Target, an SRPBCC domain-containing protein from Bacteroidota: MKVISKSIEIAAPKERIWDVLLKDKYGRIWMDIFSPGSHALTDWELGSKVIFTDGSGGGIFGRIIMKEPYKIISVEYDGLLKNNLEDTTSEEAKPWIGTHETYKLTEKENKTLLEIESDMIDDYYDMMAEHWDKALLKIEELAISA

Starting minibinder, 75 residues: SKYRKELIKAFQNLTKKDTEENRKKVLEAFRKLVKSEKASGKGFSGPSLFLFNMIFNYVKHTGDPDLYEKLQKEL

The two are predicted to dock like this:
């Protein structure tokens, strides 16, 4: 297990970038980089369930374990979706249980630093790091096109 | 495993440029990984199962039923 750590400095306020990260209409655009049709099913409230799915019946689910509006949001994963059912016990799901994905915003002057950290299985690190590079550019594009 | 890394690379190439050649390379790498894991006698590893699901979702989304069927037959 490795940690993908990526950042991008965006010429937009943290509130705008927060909307791009969390609102469904934007999420369906930048999450598509990871798998066609990807989006989040959640209210983004602390303690609530979050499901990231691509509509195939597959996905990953967890809980919002940290939320400070416009500053940080963190997910701890609990399992995978398989055929639209929660899978918390299989050999496929086990490596993901207890892993984290975190988005952090730090606003300074006229720019905002967006940092992501994502736990990743070693074999996927290079591919998913490349996907994050593309996703961060898409997030920037959405944020500055107000 | 080296076979999983090979399949990941072939899949990455396919998603960048979806050509018949790259589809064939994914199928070939898929066969090698499946054969290797079946030979272990312990079933498919979690990381490999996750990779298979990613590949099947991609192939289903692009509407290539021939490749989908060929991949299923290897399992």

The site mixed hydrophobic and acidic side chains. Binder helix 1 lay against target residues D123, Y124, M127 and E130. Helix 3 reached target L80, E92, W96, Y124 and M127, along with the loops carrying S35, P36, D54 and S56.

All structures and binding outcomes here were computed, not measured. Each trial mutated the parent, meaning the best binder so far, and was compared with it.

## Trial 1

In S1→T/Q12→S/F50→Q/L51→V, the old S1 had grazed target D123, Q12 had touched M127 and E130, F50 had rested against L80, W96 and Y124, and L51 had met Y124. The mutations rendered the binder less potent in the prediction. No reliable pose emerged, and no single mutation could be blamed.

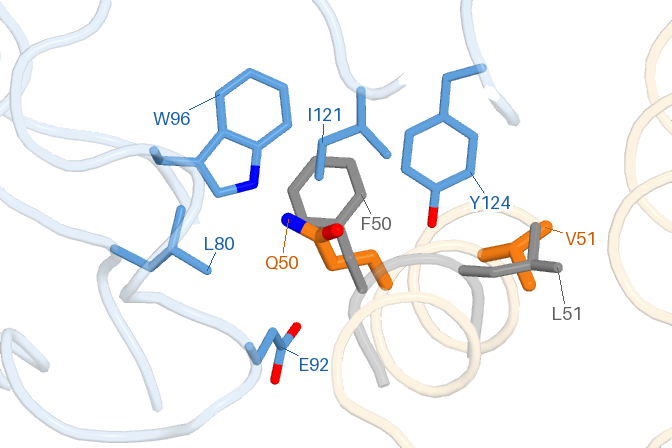
F50→Q/L51→V near target L80, W96 and Y124, with old side chains gray, new ones orange and target residues blue. Here and below, any dashes link polar atoms that lie close in one sampled model; the description keeps to bonds found in a majority of the models.

## Trial 2

Before G46→N/F50→R/L51→I/H61→L, G46 had skimmed target E91 and E92, F50 and L51 had shared Y124, and H61 had touched P36. Following the mutations, predicted binding was reduced. The pose was uncertain; placing a charged arginine among hydrophobic residues was one possible cause.

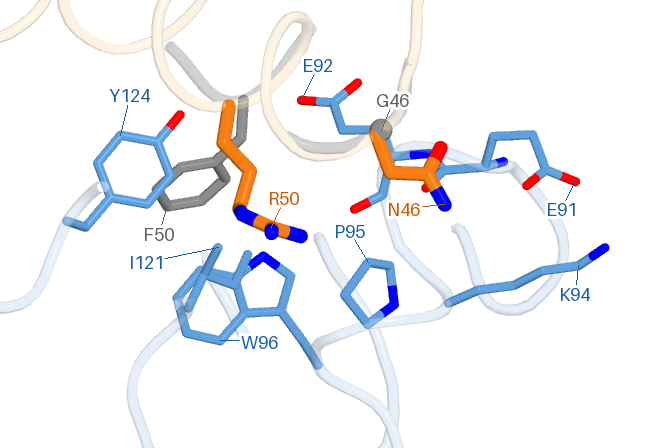
F50→R/G46→N near target E91, E92, W96 and Y124, with the variant laid onto the parent's pose.

## Trial 3

I8→L/Q12→H/F50→Y/L51→T replaced I8, which had touched target D123, Y124 and M127, and three residues contacting L80, W96, Y124, M127 and E130 between them. Binding was expected to decrease relative to the parent. The variant could not be placed reliably, perhaps because two new hydroxyls faced a largely nonpolar surface.

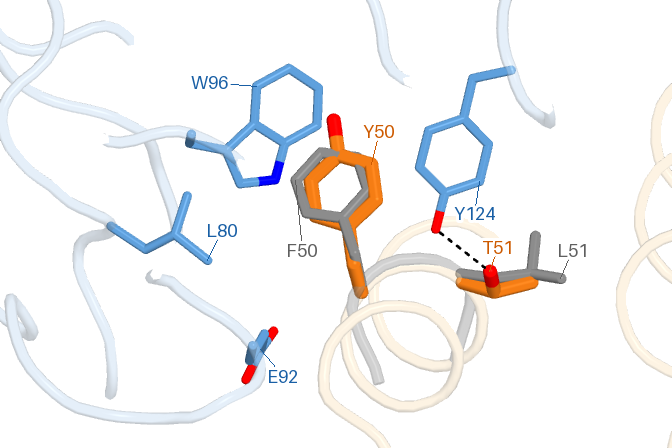
F50→Y/L51→T near target L80, E92, W96 and Y124.

## Trial 4

T62→K changed a helix 3 residue that had no consistent target contact. With it in place, modelled binding stayed level. The lysine formed a salt bridge with target D32 and touched P36, but exposed ion pairs often gain little over hydration. The mutation was not kept.

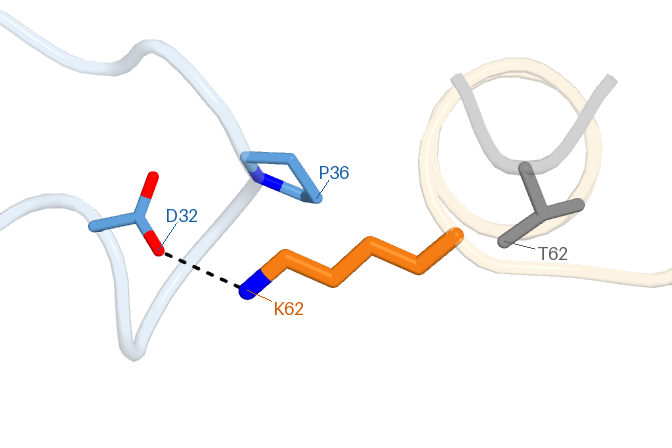
T62→K beside target D32 and P36.

## Trial 5

R4→I replaced a helix 1 arginine that had formed a salt bridge with target D123. It was predicted to render the binder less potent. No dependable pose remained, suggesting that positive charge here helped orient the binder on the acidic surface.

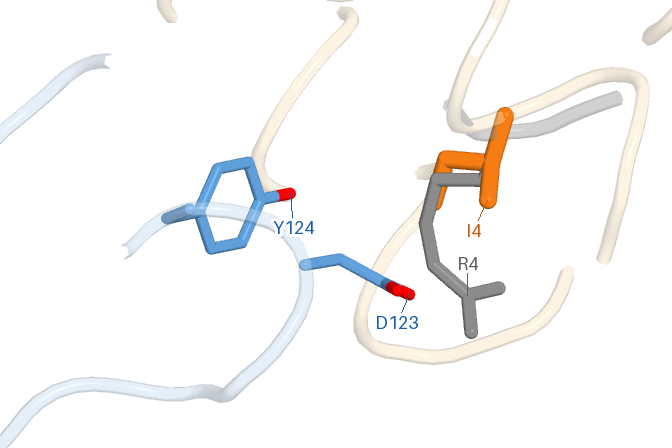
R4→I beside target D123 and Y124.

## Trial 6

N57→D altered a helix 3 residue that had hydrogen-bonded to target S35 and D54 and touched S56. Following the mutation, computed binding was reduced. The pose was unresolved. Aspartate lacks the amide's hydrogen-bond donor and probably repelled target D54.

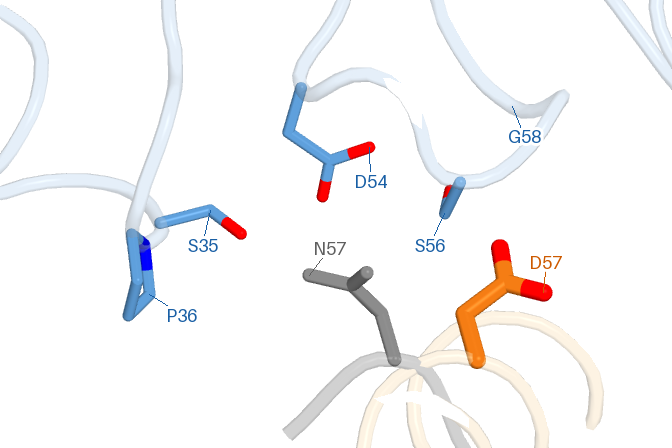
N57→D among target S35, P36, D54 and S56.

## Trial 7

L49→E replaced a helix 3 leucine that had leaned on target E92. Binding was expected to stay level with the parent. The glutamate formed a salt bridge with target K82 but sat close to E92, so attraction and repulsion may have cancelled. The parent was retained.

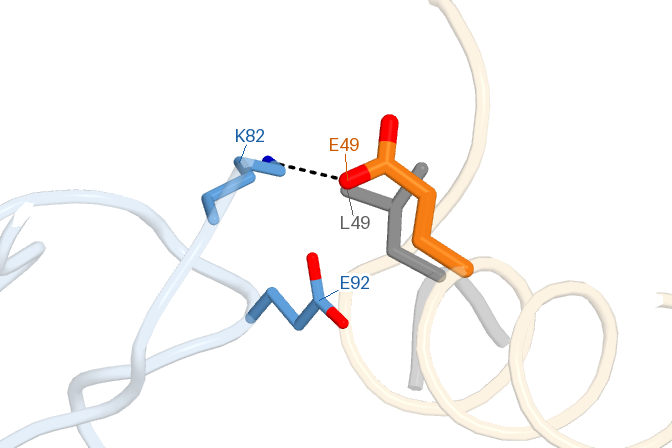
L49→E near target K82 and E92.

## Trial 8

F50→Q, this time alone, removed the ring lying against target L80, W96 and Y124. With glutamine in place, predicted binding fell. No convincing pose was found, and a polar amide was probably a poor substitute in this hydrophobic patch.

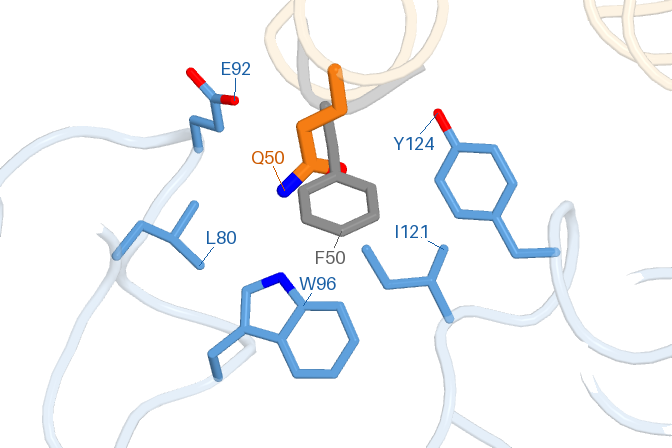
F50→Q near target L80, W96, I121 and Y124.

## Trial 9

In K16→Q/P47→E/L49→I/H61→W, the old K16 had paired with target E130, the P47 backbone had hydrogen-bonded to Y124, L49 had touched E92, and H61 had touched P36. The set rendered the modelled binder less potent. Without a trustworthy pose, the cause remained open.

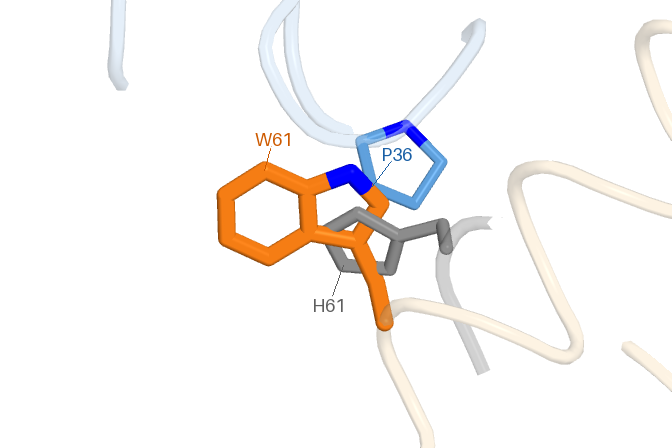
H61→W beside target P36.

## Trial 10

Q12→M replaced the helix 1 glutamine that had touched target M127 and hydrogen-bonded to E130. Following the mutation, predicted binding was enhanced. Methionine lay against both residues without the hydrogen bond, suggesting that nonpolar contact was worth more here. This variant became the parent.

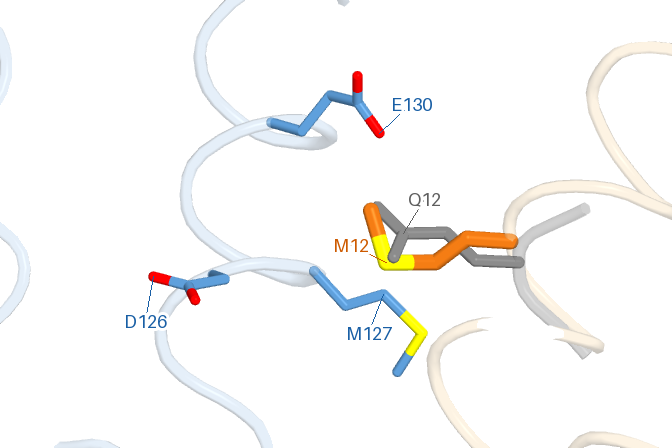
Q12→M near target D126, M127 and E130.

## Trial 11

Before K5→S/M12→F/P47→E/Y58→W, K5 had touched target D123, M12 had met M127 and E130, the P47 backbone had bonded to Y124, and Y58 had made no lasting contact. Binding was expected to increase greatly relative to the parent.

S5 hydrogen-bonded to target D123, F12 covered D126, M127 and E130, W58 reached P36, and E47 touched E92 despite their like charges. Binder N53 gained a hydrogen bond to target S56, while binder R4 and K16 lost their salt bridges. Broader aromatic contact may have helped, though no mutation was isolated. All four were carried forward.

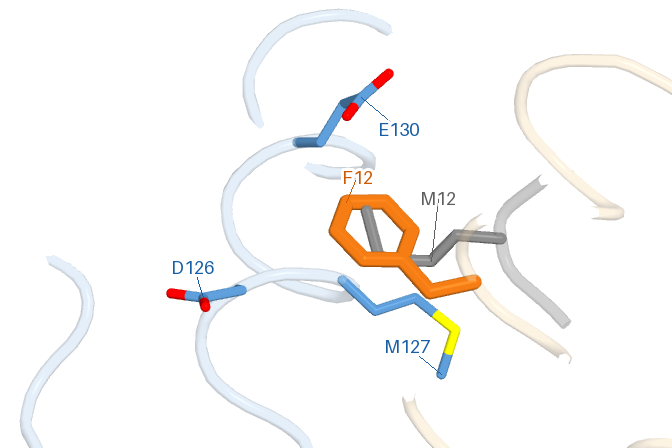
M12→F near target D126, M127 and E130.

## Trial 12

F12→E removed the ring spanning target D126, M127 and E130. With glutamate in place, computed binding fell sharply. No reliable pose survived, probably because an acid between two target acids added repulsion while giving up hydrophobic contact.

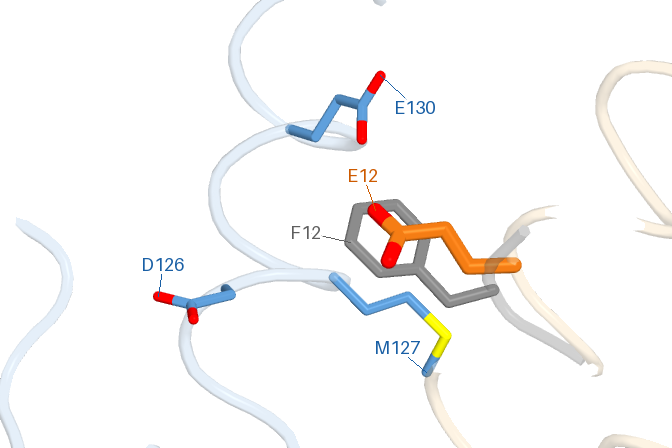
F12→E near target D126, M127 and E130.

## Trial 13

S5→Q lengthened the helix 1 side chain that had hydrogen-bonded to target D123. It was predicted to render the binder far less potent. Glutamine still bonded to D123 and also pressed against it, so the contacts did not explain the loss.

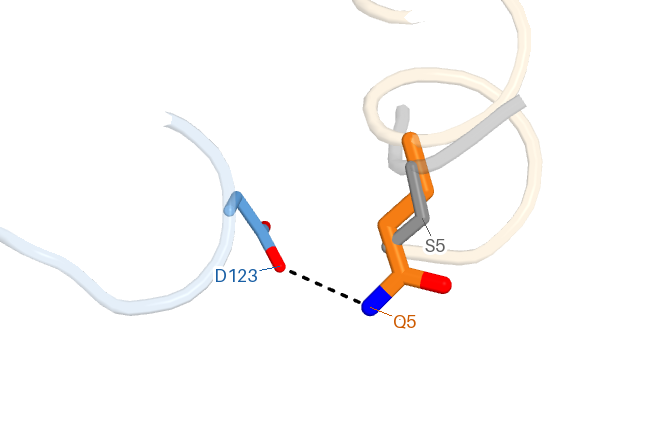
S5→Q beside target D123.

## Trial 14

In I8→K/F11→M/K16→L/N57→Q, the old I8 had touched target D123 and Y124, F11 had met M127, K16 had met E130, and N57 had hydrogen-bonded to S35, D54 and the P36 backbone. Following the mutations, predicted binding was greatly reduced. The pose was uncertain, and with both contacting helices altered, the effects could not be separated.

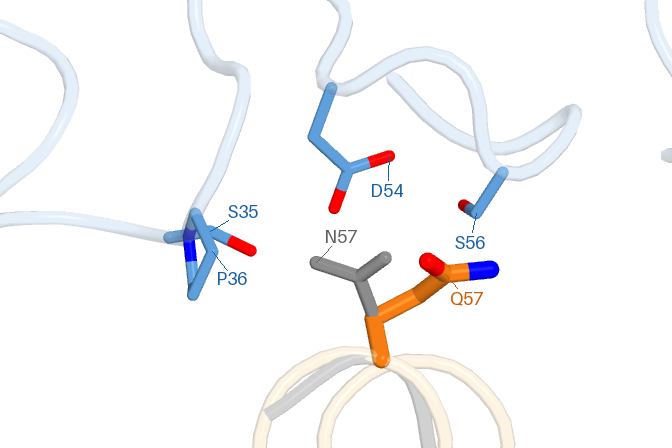
N57→Q near target S35, P36, D54 and S56, with the variant laid onto the parent's pose.

## Trial 15

F12→W enlarged the ring resting on target D126, M127 and E130. Binding was expected to decrease steeply relative to the parent. Tryptophan kept those partners and hydrogen-bonded to E130, and binder R4 and K16 regained their salt bridges, but S5 lost its bond to target D123. These contacts did not readily explain the drop; the bulkier ring may have seated helix 1 less well.

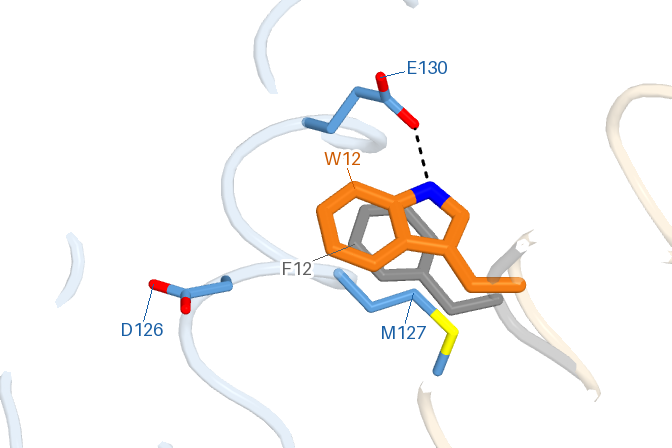
F12→W near target D126, M127 and E130.

## Trial 16

H61→K replaced the helix 3 histidine lying against target P36. With lysine in place, modelled binding fell steeply. The binder could not be placed with confidence. A flat ring may have suited the proline better than a flexible, charged chain.

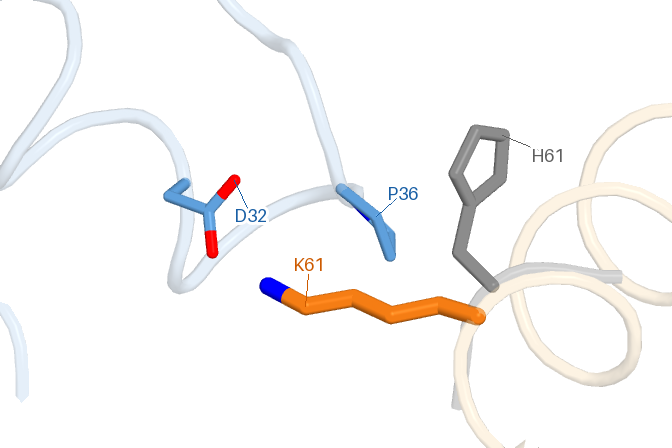
H61→K beside target D32 and P36.

## Trial 17

I8→L moved the branch point of a side chain touching target D123 and Y124. It rendered the binder far less potent in the prediction. Leucine kept both contacts and added target M127, but binder S5 lost its bond to D123 and binder L51 no longer rested on Y124. The altered shape probably disturbed the neighbouring fit.

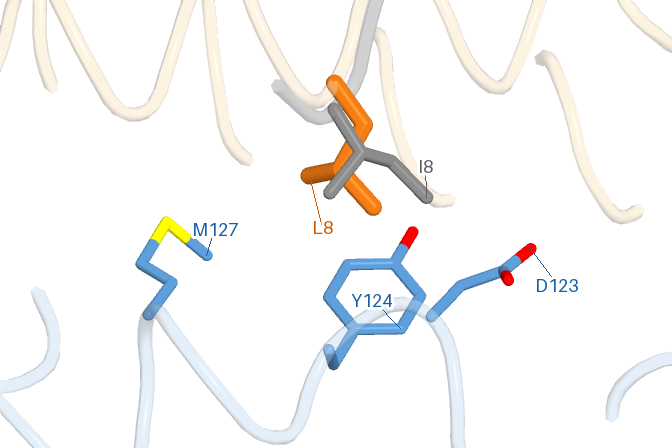
I8→L near target D123, Y124 and M127.

## Trial 18

E47→L replaced the helix 3 glutamate sitting against the like-charged target E92. Following the mutation, predicted binding was enhanced, and the variant became the parent. Leucine touched target L80 and E92 and made backbone hydrogen bonds to E92 and Y124. Relief of repulsion and added hydrophobic contact were the likely reasons.

The pose also shifted. Binder R4 and K16 formed salt bridges with target E92 and E130, respectively, and binder K42 made a backbone hydrogen bond to target K82. Binder F50 left target L80, while binder N53 and N57 lost their respective bonds to target S56 and S35.

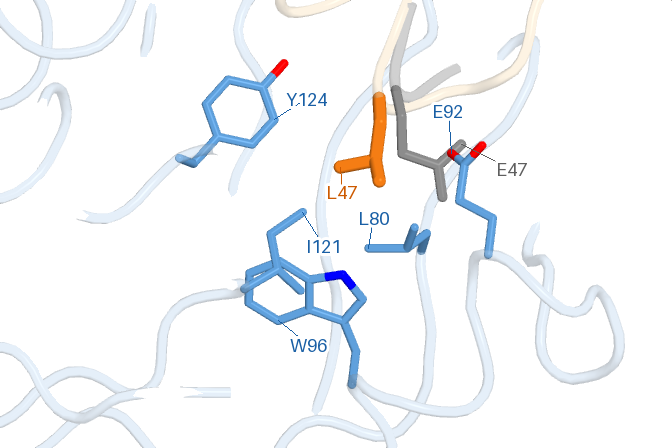
E47→L near target L80, E92, W96 and Y124, with the old binder laid onto the new pose.

## The resulting design

The best design came from trial 18. It carried K5→S/Q12→F/P47→L/Y58→W and was predicted, with a confidently modelled interface, to bind far better than the start.

Final sequence: SKYRSELIKAFFNLTKKDTEENRKKVLEAFRKLVKSEKASGKGFSGLSLFLFNMIFNWVKHTGDPDLYEKLQKEL

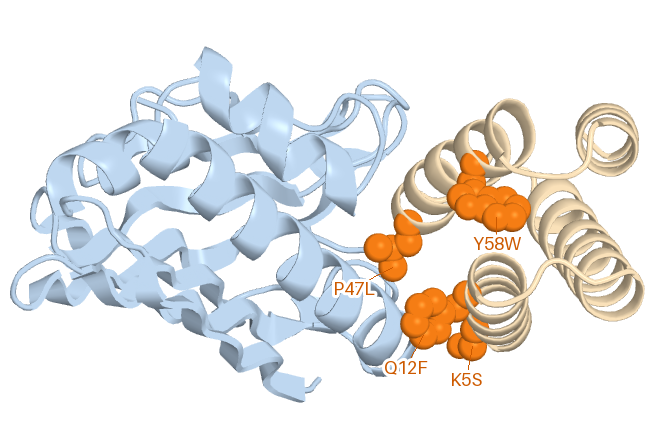
The whole final complex, with the target pale blue, the binder pale orange and side chains that differ from the start as orange spheres.

On binder helix 1, the predictions favored hydrophobic I8, F11 and F12 over target Y124 and M127, a small serine at 5 bonding to target D123, and positive R4 and K16 facing target acids.

On helix 3, they favored leucine at 47 near target L80 and E92, and nonpolar F50, L51 and M54 around target Y124, M127 and M128. Neutral amides suited the target loops: in the final pose, binder N53 hydrogen-bonded to S35, D54 and the P36 backbone, while binder N57 touched P36. Histidine was preferred to lysine at 61, although that comparison preceded the pose shift.

The predictions argued against acids at binder positions 12, 47 and 57, glutamine at 5 or 50, and even the conservative I8→L and F12→W. Extra salt bridges from 49 or 62 brought no predicted gain. Overall, they favored closely fitting nonpolar side chains, with negative charge kept away from the target's acids.